Side chains at the interface between a minibinder and a helix-turn-helix protein

An arginine on a loop stood out in a binding site otherwise built from helices. It belonged to the target, a helix-turn-helix DNA binding domain protein from Actinomycetes.

Target sequence: MSEEFTTAVVERCRWARAHNQGHPLPSWSTAEQVAVALVLRDTDHLAAMGYTVEQAADRVCAETQLSAFGLTGWLNDTRAAVRDGEPG

Starting minibinder, 66 residues: SERKRLIKKAQIMVDQLEDLLIVLSYLVYKFKEKGGDEKIAKEAETRIKAAQDFVEKLAKFLKKIA

This is the structural model for those sequences.
């Protein structure tokens, strides 16, 4: 279910910001690393995986069943959730 | 303070603009995948990249004065 993926991405983004200087862990799945890197704007991590930003976007759409038009909302909502989970 | 609140709102708007530019870049990528004109796609990519660079500098500036 696409909301499970989004929830996992938010939680991993929060963890990476708190514990890994905003970088995904290489031990996470490819989909998780790519999505977290896209949300946190870690383009170096994407490049190290062989992903362009566009390919990362494509992977997120595949995981969430979103169209390209839905992706804007997803990015905005996901980044807002990551921000709102900080200090609390 | 009101100043800090306004800067924070501007940072959010710049973040949303960065997101929109990512989606525009992705749409150009899909245009190419569907057999779109490569010259048009290259022109769009060049302009989107320039916009992304400008917005990134604006985001850094807002962070500096926050």
């Amino acid at each position: 279910m696409s909301e499970e993926f989004t929830t996992a991405v938010v939680e991993r983004c929060r963890w990476a910001r708190a514990h890994n200087q905003g970088h995904p862990l290489p031990s996470w799945s490819t989909a998780e690393q790519v999505a977290v890197a896209l949300v946190l704007r870690d383009t170096d991590h994407l490049a190290a995986m062989g992903y362009t930003v566009e390919q990362a976007a494509d992977r997120v759409c595949a995981e969430t069943q979103l169209s390209a038009f839905g992706l804007t909302g997803w990015l905005n909502d996901t980044r807002a959730a990551v921000r709102d989970g900080e200090p609390g | 303070s009101e100043r800090k609140r306004l800067i924070k709102k501007a940072q959010i708007m710049v973040d949303q603009l960065e997101d929109l530019l990512i989606v525009l870049s992705y749409l150009v990528y899909k245009f190419k995948e569907k057999g779109g004109d490569e010259k048009i796609a290259k022109e769009a990519e060049t302009r989107i990249k320039a916009a992304q660079d400008f917005v990134e500098k604006l985001a850094k500036f807002l962070k500096k004065i926050a």

All structures and outcomes here were computed, so statements about binding describe the quality of a predicted interface, untested by experiment.

The binder met the target with its first helix. Binder residues Asp15, Glu18 and Asp19 faced a basic patch made of that loop residue, Arg41, together with Arg79 and Arg83. Further along, binder Ile22, Val23, Tyr26 and Leu27 covered a largely nonpolar surface bordered by the target's Glu54 and Asp58. Each design made one swap in the incumbent, the best binder up to that point, and a swap was carried forward only if its design became the incumbent.

1. Tyr29Ala removed a first-helix ring that lay against target Glu54, Gln55 and Asp58. Predicted binding was far weaker, and the binder could not be placed with confidence. In this sequence, the ring may have helped to seat the helix.

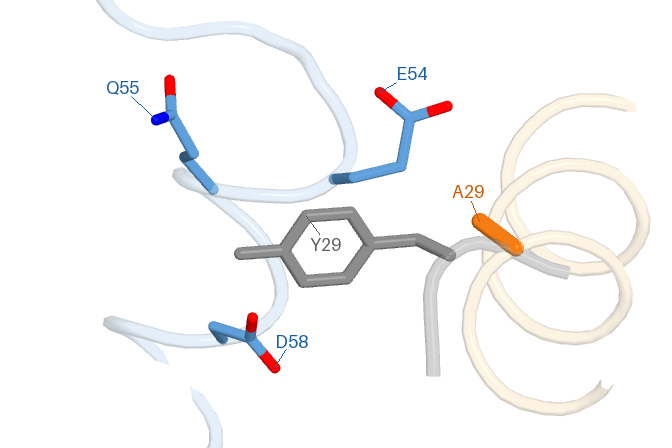
Tyr29Ala is shown with the old side chain in gray, the new one in orange, and target Glu54, Gln55 and Asp58 in blue. In every panel, a dashed line is a polar contact in that particular model; the text counts only contacts that most of the models share.

2. Val23Ile enlarged a side chain that rested on target Leu71 and Thr72. Computed binding went down, with no reliable bound arrangement. The space there may have been too tight for an extra carbon.

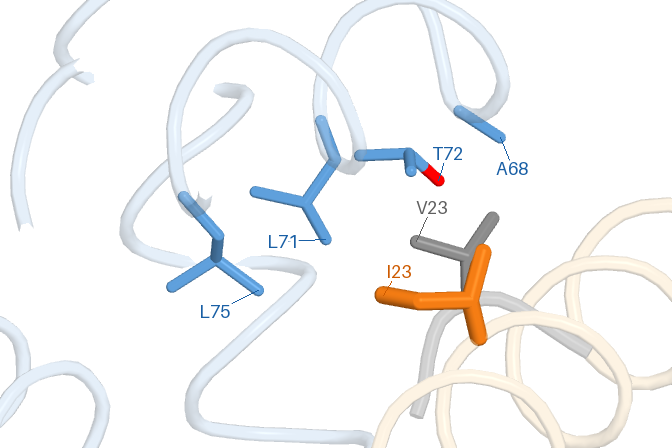
Val23Ile is shown among target Ala68, Leu71, Thr72 and Leu75.

3. Glu18Gln neutralized a residue that leaned on target Arg41 and formed a salt bridge with it. The predicted effect was positive, and this design became the incumbent. Gln18 still lay against Arg41, while binder Ile12 gained contact with target Arg83. With binder Asp15 and Asp19 already paired to Arg41, another acid was perhaps surplus.

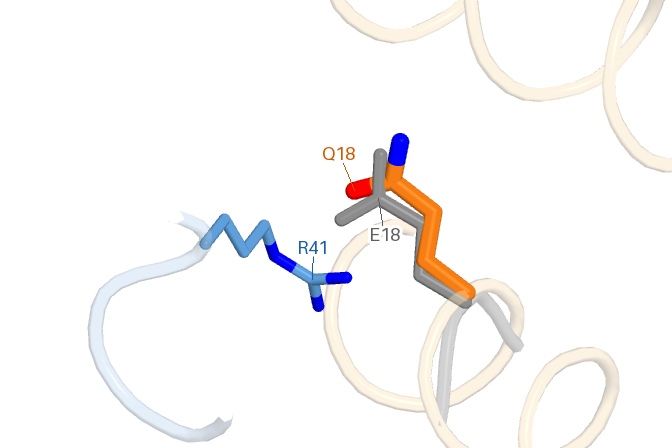
Glu18Gln appears beside target Arg41.

4. Ile12Trp put a large ring where isoleucine touched target Arg83. The modelled interaction got weaker. Tryptophan only grazed Arg83, although binder Leu27 picked up target Phe69. The ring probably could not reproduce the fit of the smaller side chain.

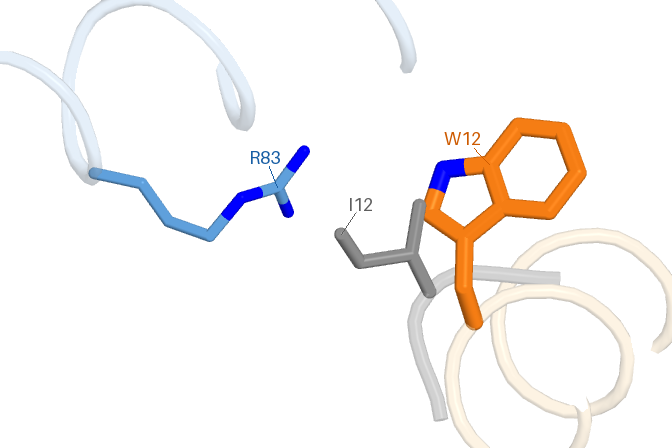
Ile12Trp is drawn with target Arg83.

5. Asp15Pro replaced an acid that formed salt bridges with target Arg41 and Arg83, plus a backbone-mediated hydrogen bond with Arg41. The swap was predicted to weaken binding greatly, and no dependable complex emerged. Proline has neither a charge nor a backbone NH, so it likely both removed the salt bridges and disturbed the helix.

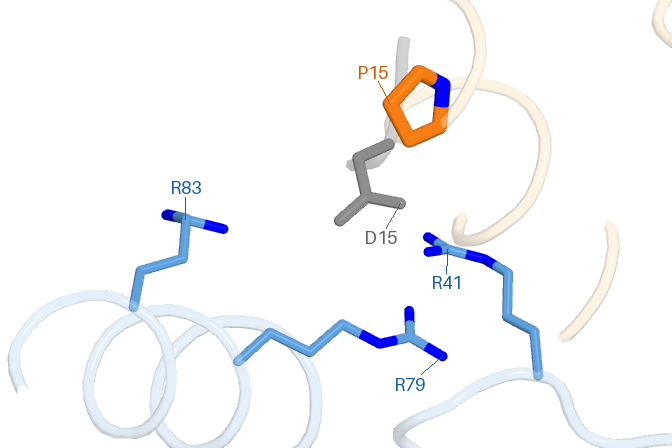
Asp15Pro is shown with target Arg41, Arg79 and Arg83.

6. Asp19Asn changed an acid that paired with target Arg41 and Arg79 and pressed against Leu75 and Arg79. Computed binding went up, giving a new incumbent that also carried Gln18. Asn19 stayed on Leu75 and hydrogen-bonded to target Asn76 and Arg79, while binder Gln16 reached Asn76 and binder Ile22 reached Leu75. The binder lost the packing of Ile12 and Gln18 and the backbone hydrogen bond involving Asp15. An amide both donates and accepts hydrogen bonds, which may have suited this boundary between charged and nonpolar surface.

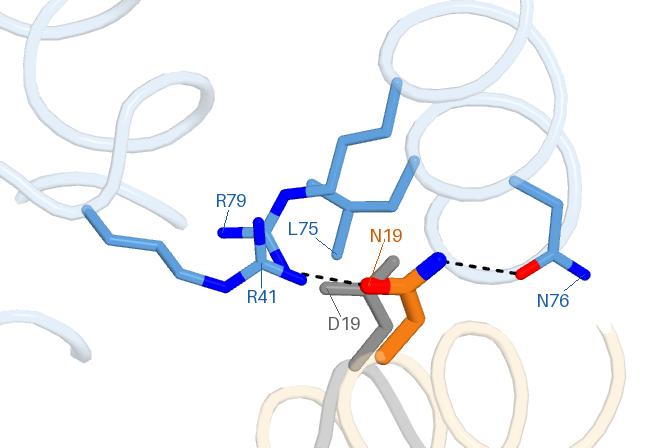
Asp19Asn appears among target Arg41, Leu75, Asn76 and Arg79.

7. Glu38Pro altered a residue in the binder's second helix that had no lasting contact with the target. Predicted binding was about the same, so the incumbent stayed. Proline made no contact either, and was presumably tolerated because it lay away from the interface.

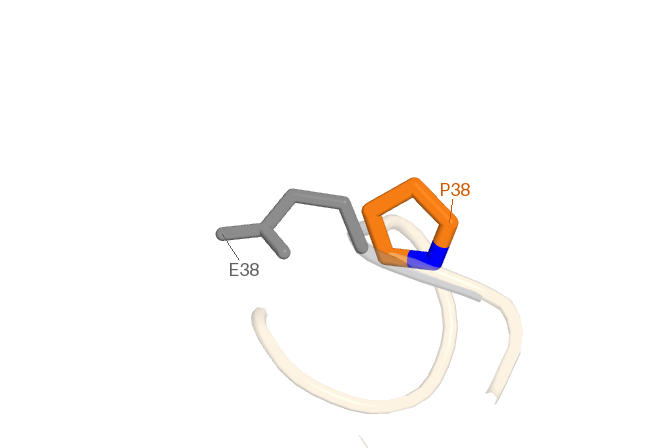
Glu38Pro is shown with no target residue close enough to draw.

8. Ile12Lys introduced a positive charge where isoleucine now only brushed target Arg83. The predicted effect was neutral. Lysine found no stable partner, and binder Asp15 lost its salt bridge to target Arg41. Position 12 seemed peripheral in this incumbent.

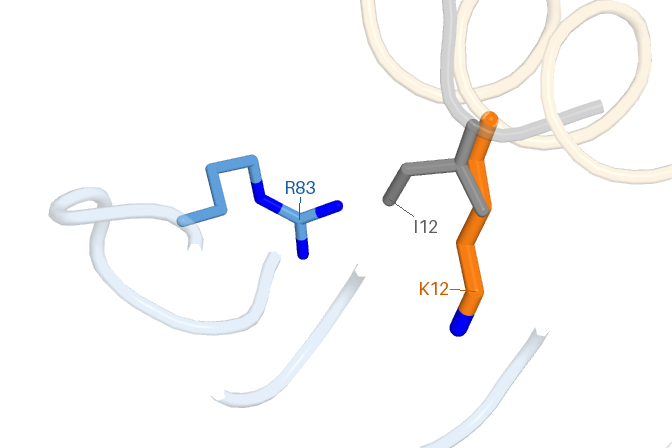
Ile12Lys is drawn with target Arg83.

9. Lys30Ala removed a first-helix lysine that formed a salt bridge with target Asp58. Predicted binding was weaker. Alanine did not engage the target, and the lost charge pair apparently mattered, even though binder Glu33 no longer sat near the like-charged Asp58.

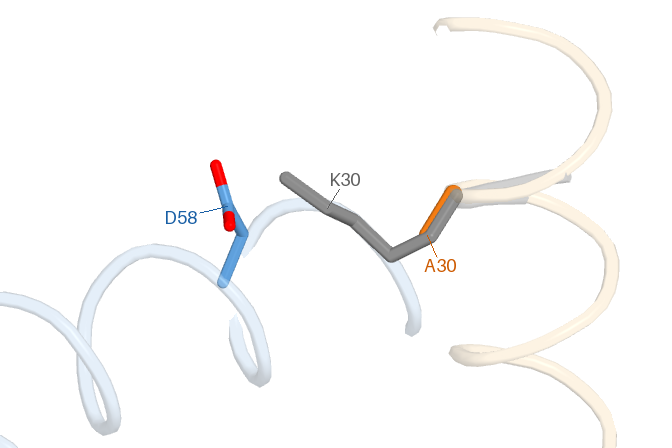
Lys30Ala appears with target Asp58.

10. Leu27Ile moved the branch point of a side chain lying on target Ala68. The modelled interaction was essentially unchanged. Isoleucine kept the same contact, suggesting that either aliphatic shape could cover this small residue.

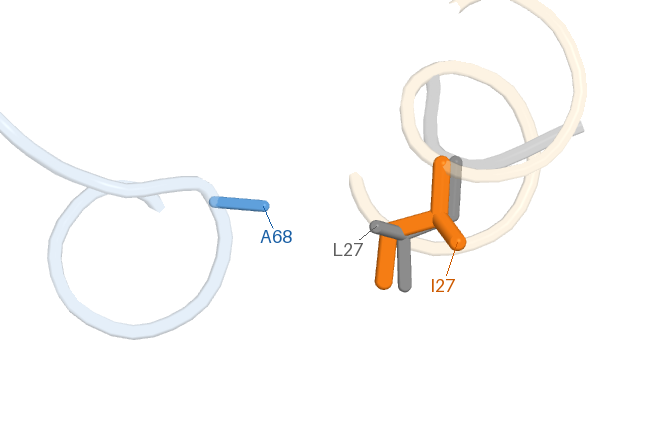
Leu27Ile is shown beside target Ala68.

11. Ala44Ile added bulk at a second-helix position with no persistent partner on the target. Computed binding held level. Isoleucine likewise stayed clear of the target, which probably explained the indifference.

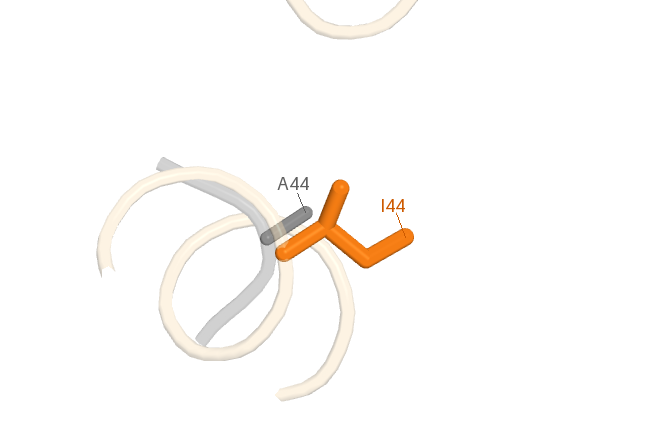
Ala44Ile appears with no target residue in drawing range.

12. Leu27Phe put an aromatic ring in place of the leucine on target Ala68. The predicted effect was negative. Phenylalanine touched both Ala68 and target Phe69, but binder Val23 lost its own contact with Ala68. The ring may have gained its reach by displacing a neighbor.

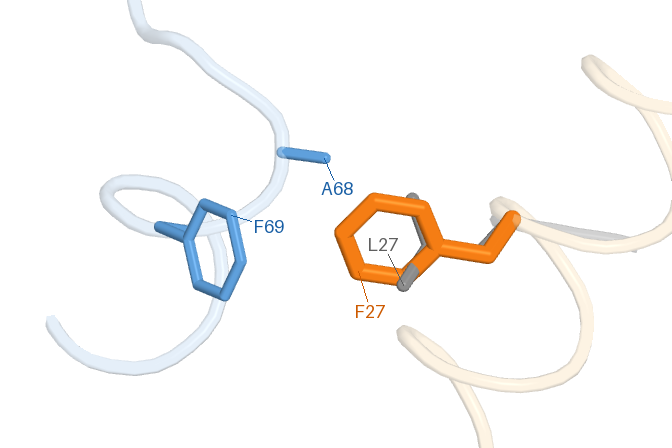
Leu27Phe is drawn with target Ala68 and Phe69.

13. Ala50Phe placed a ring on the second helix, where alanine did not engage the target. Predicted binding scarcely moved. The ring also found no partner, apparently being too distant to extend the interface.

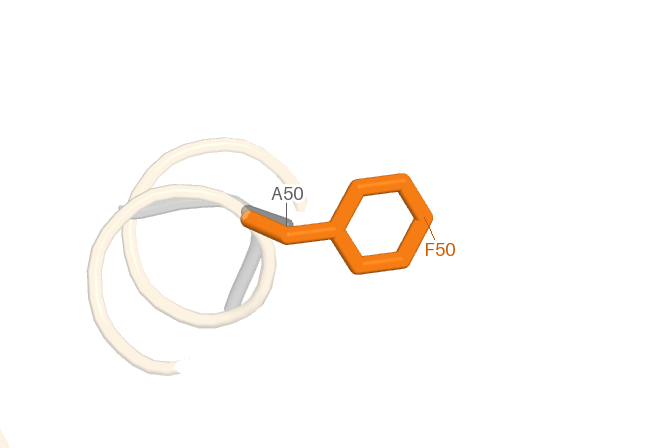
Ala50Phe is shown without target residues, none being near enough.

14. Tyr29Arg exchanged the ring on target Glu54, Gln55 and Asp58 for a long, positive side chain. The swap was predicted to weaken binding. Arginine touched only Glu54 and formed no salt bridge. Binder Asp15 and Gln18 gained contacts in the basic patch, while binder Asn19 lost its hydrogen bond to target Arg79. A flexible, charged side chain may have been costly to hold there unpaired.

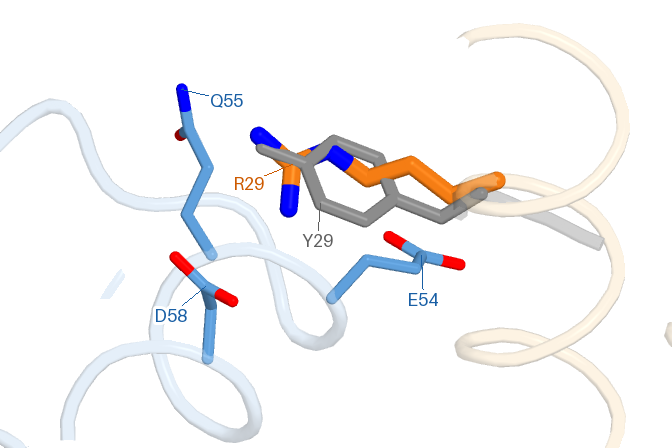
Tyr29Arg appears with target Glu54, Gln55 and Asp58.

15. Tyr29Ala again removed the ring from target Glu54, Gln55 and Asp58, now in a binder carrying Gln18 and Asn19. The modelled interaction got stronger, and this design took over as incumbent. Alanine touched only Glu54. Binder Asp15 regained the backbone hydrogen bond with target Arg41 and added packing and a salt bridge with Arg79. Meanwhile, binder Asn19, Ile22 and Val23 lost links to target Arg79, Leu75 and Ala68, respectively. Only positions 18 and 19 distinguished this design from the first, so the two amides, singly or together, may have let the helix settle without the ring.

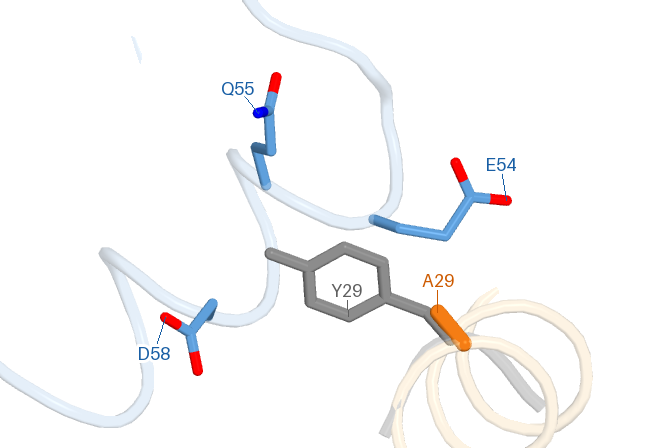
Tyr29Ala is drawn with target Glu54, Gln55 and Asp58.

16. Met13Arg changed a first-helix residue that made no sustained contact with the target. Predicted binding was stronger, and Arg13 joined the incumbent. Arginine had no regular partner either, so the contacts did not explain the gain.

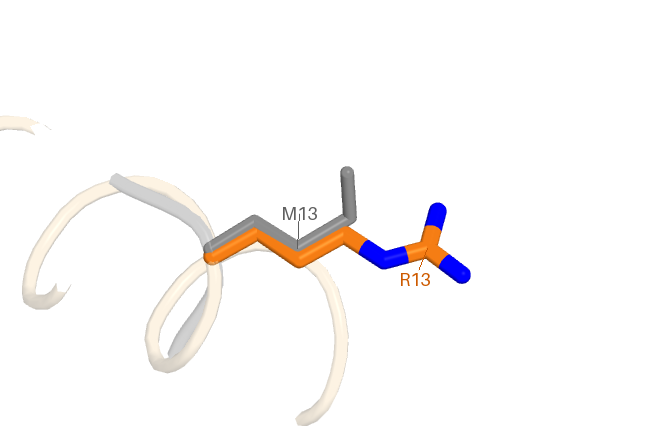
Met13Arg is shown with no target residue near enough to include.

17. Asp15Gln put a longer, neutral side chain in place of the acid now bridging target Arg41, Arg79 and Arg83. Computed binding went down sharply, and the binder's placement became uncertain. Glutamine suits a helix well, so this result, alongside Asp15Pro, pointed to a need for the short, charged side chain itself.

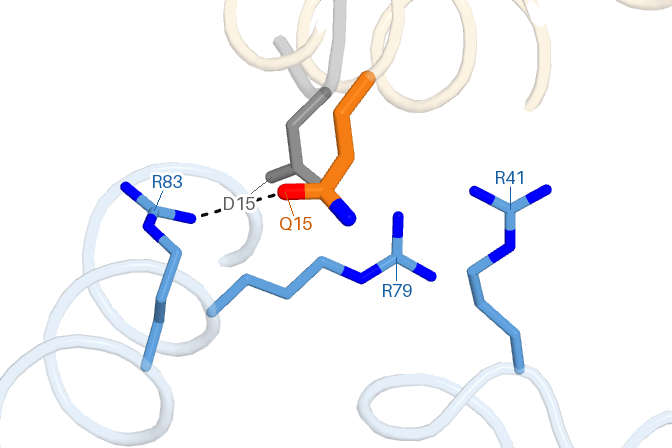
Asp15Gln appears among target Arg41, Arg79 and Arg83.

The best binder overall was design 16, which carried Met13Arg, Glu18Gln, Asp19Asn and Tyr29Ala. Its predicted binding was far stronger than that of the start, and its interface was modelled with confidence.

Final sequence: SERKRLIKKAQIRVDQLQNLLIVLSYLVAKFKEKGGDEKIAKEAETRIKAAQDFVEKLAKFLKKIA

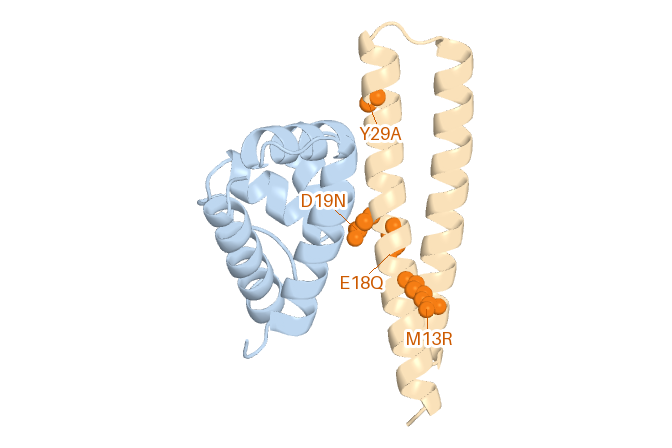
The whole final complex is shown with the target in pale blue, the binder in pale orange, and the side chains that differ from the start as orange spheres.

For this target, the predictions favored a single contact helix with aspartate at binder position 15, facing target Arg41, Arg79 and Arg83. Beside it, they preferred amides to further acids: in the final model, binder Gln18 and Asn19 both hydrogen-bonded to Arg41, and Asn19 also to target Asn76. On the nonpolar surface, they favored valine at position 23, against target Leu71 and Thr72, and leucine or isoleucine at 27, against Ala68. Binder Ile22 lay on target Val53, Ser25 hydrogen-bonded to target Glu54, and Tyr26 stretched from target Glu54 to Ala68 while bonding to Asp58, although none of these was varied.

Alanine at binder position 29 was favored only with the amides present, and arginine at 13 was favored for no evident reason. Lysine did better than alanine at 30, though its salt bridge was absent from the final interface. The second-helix swaps made little predicted difference. The predictions argued against replacing Asp15, enlarging Val23, or placing tryptophan at 12, phenylalanine at 27 or arginine at 29.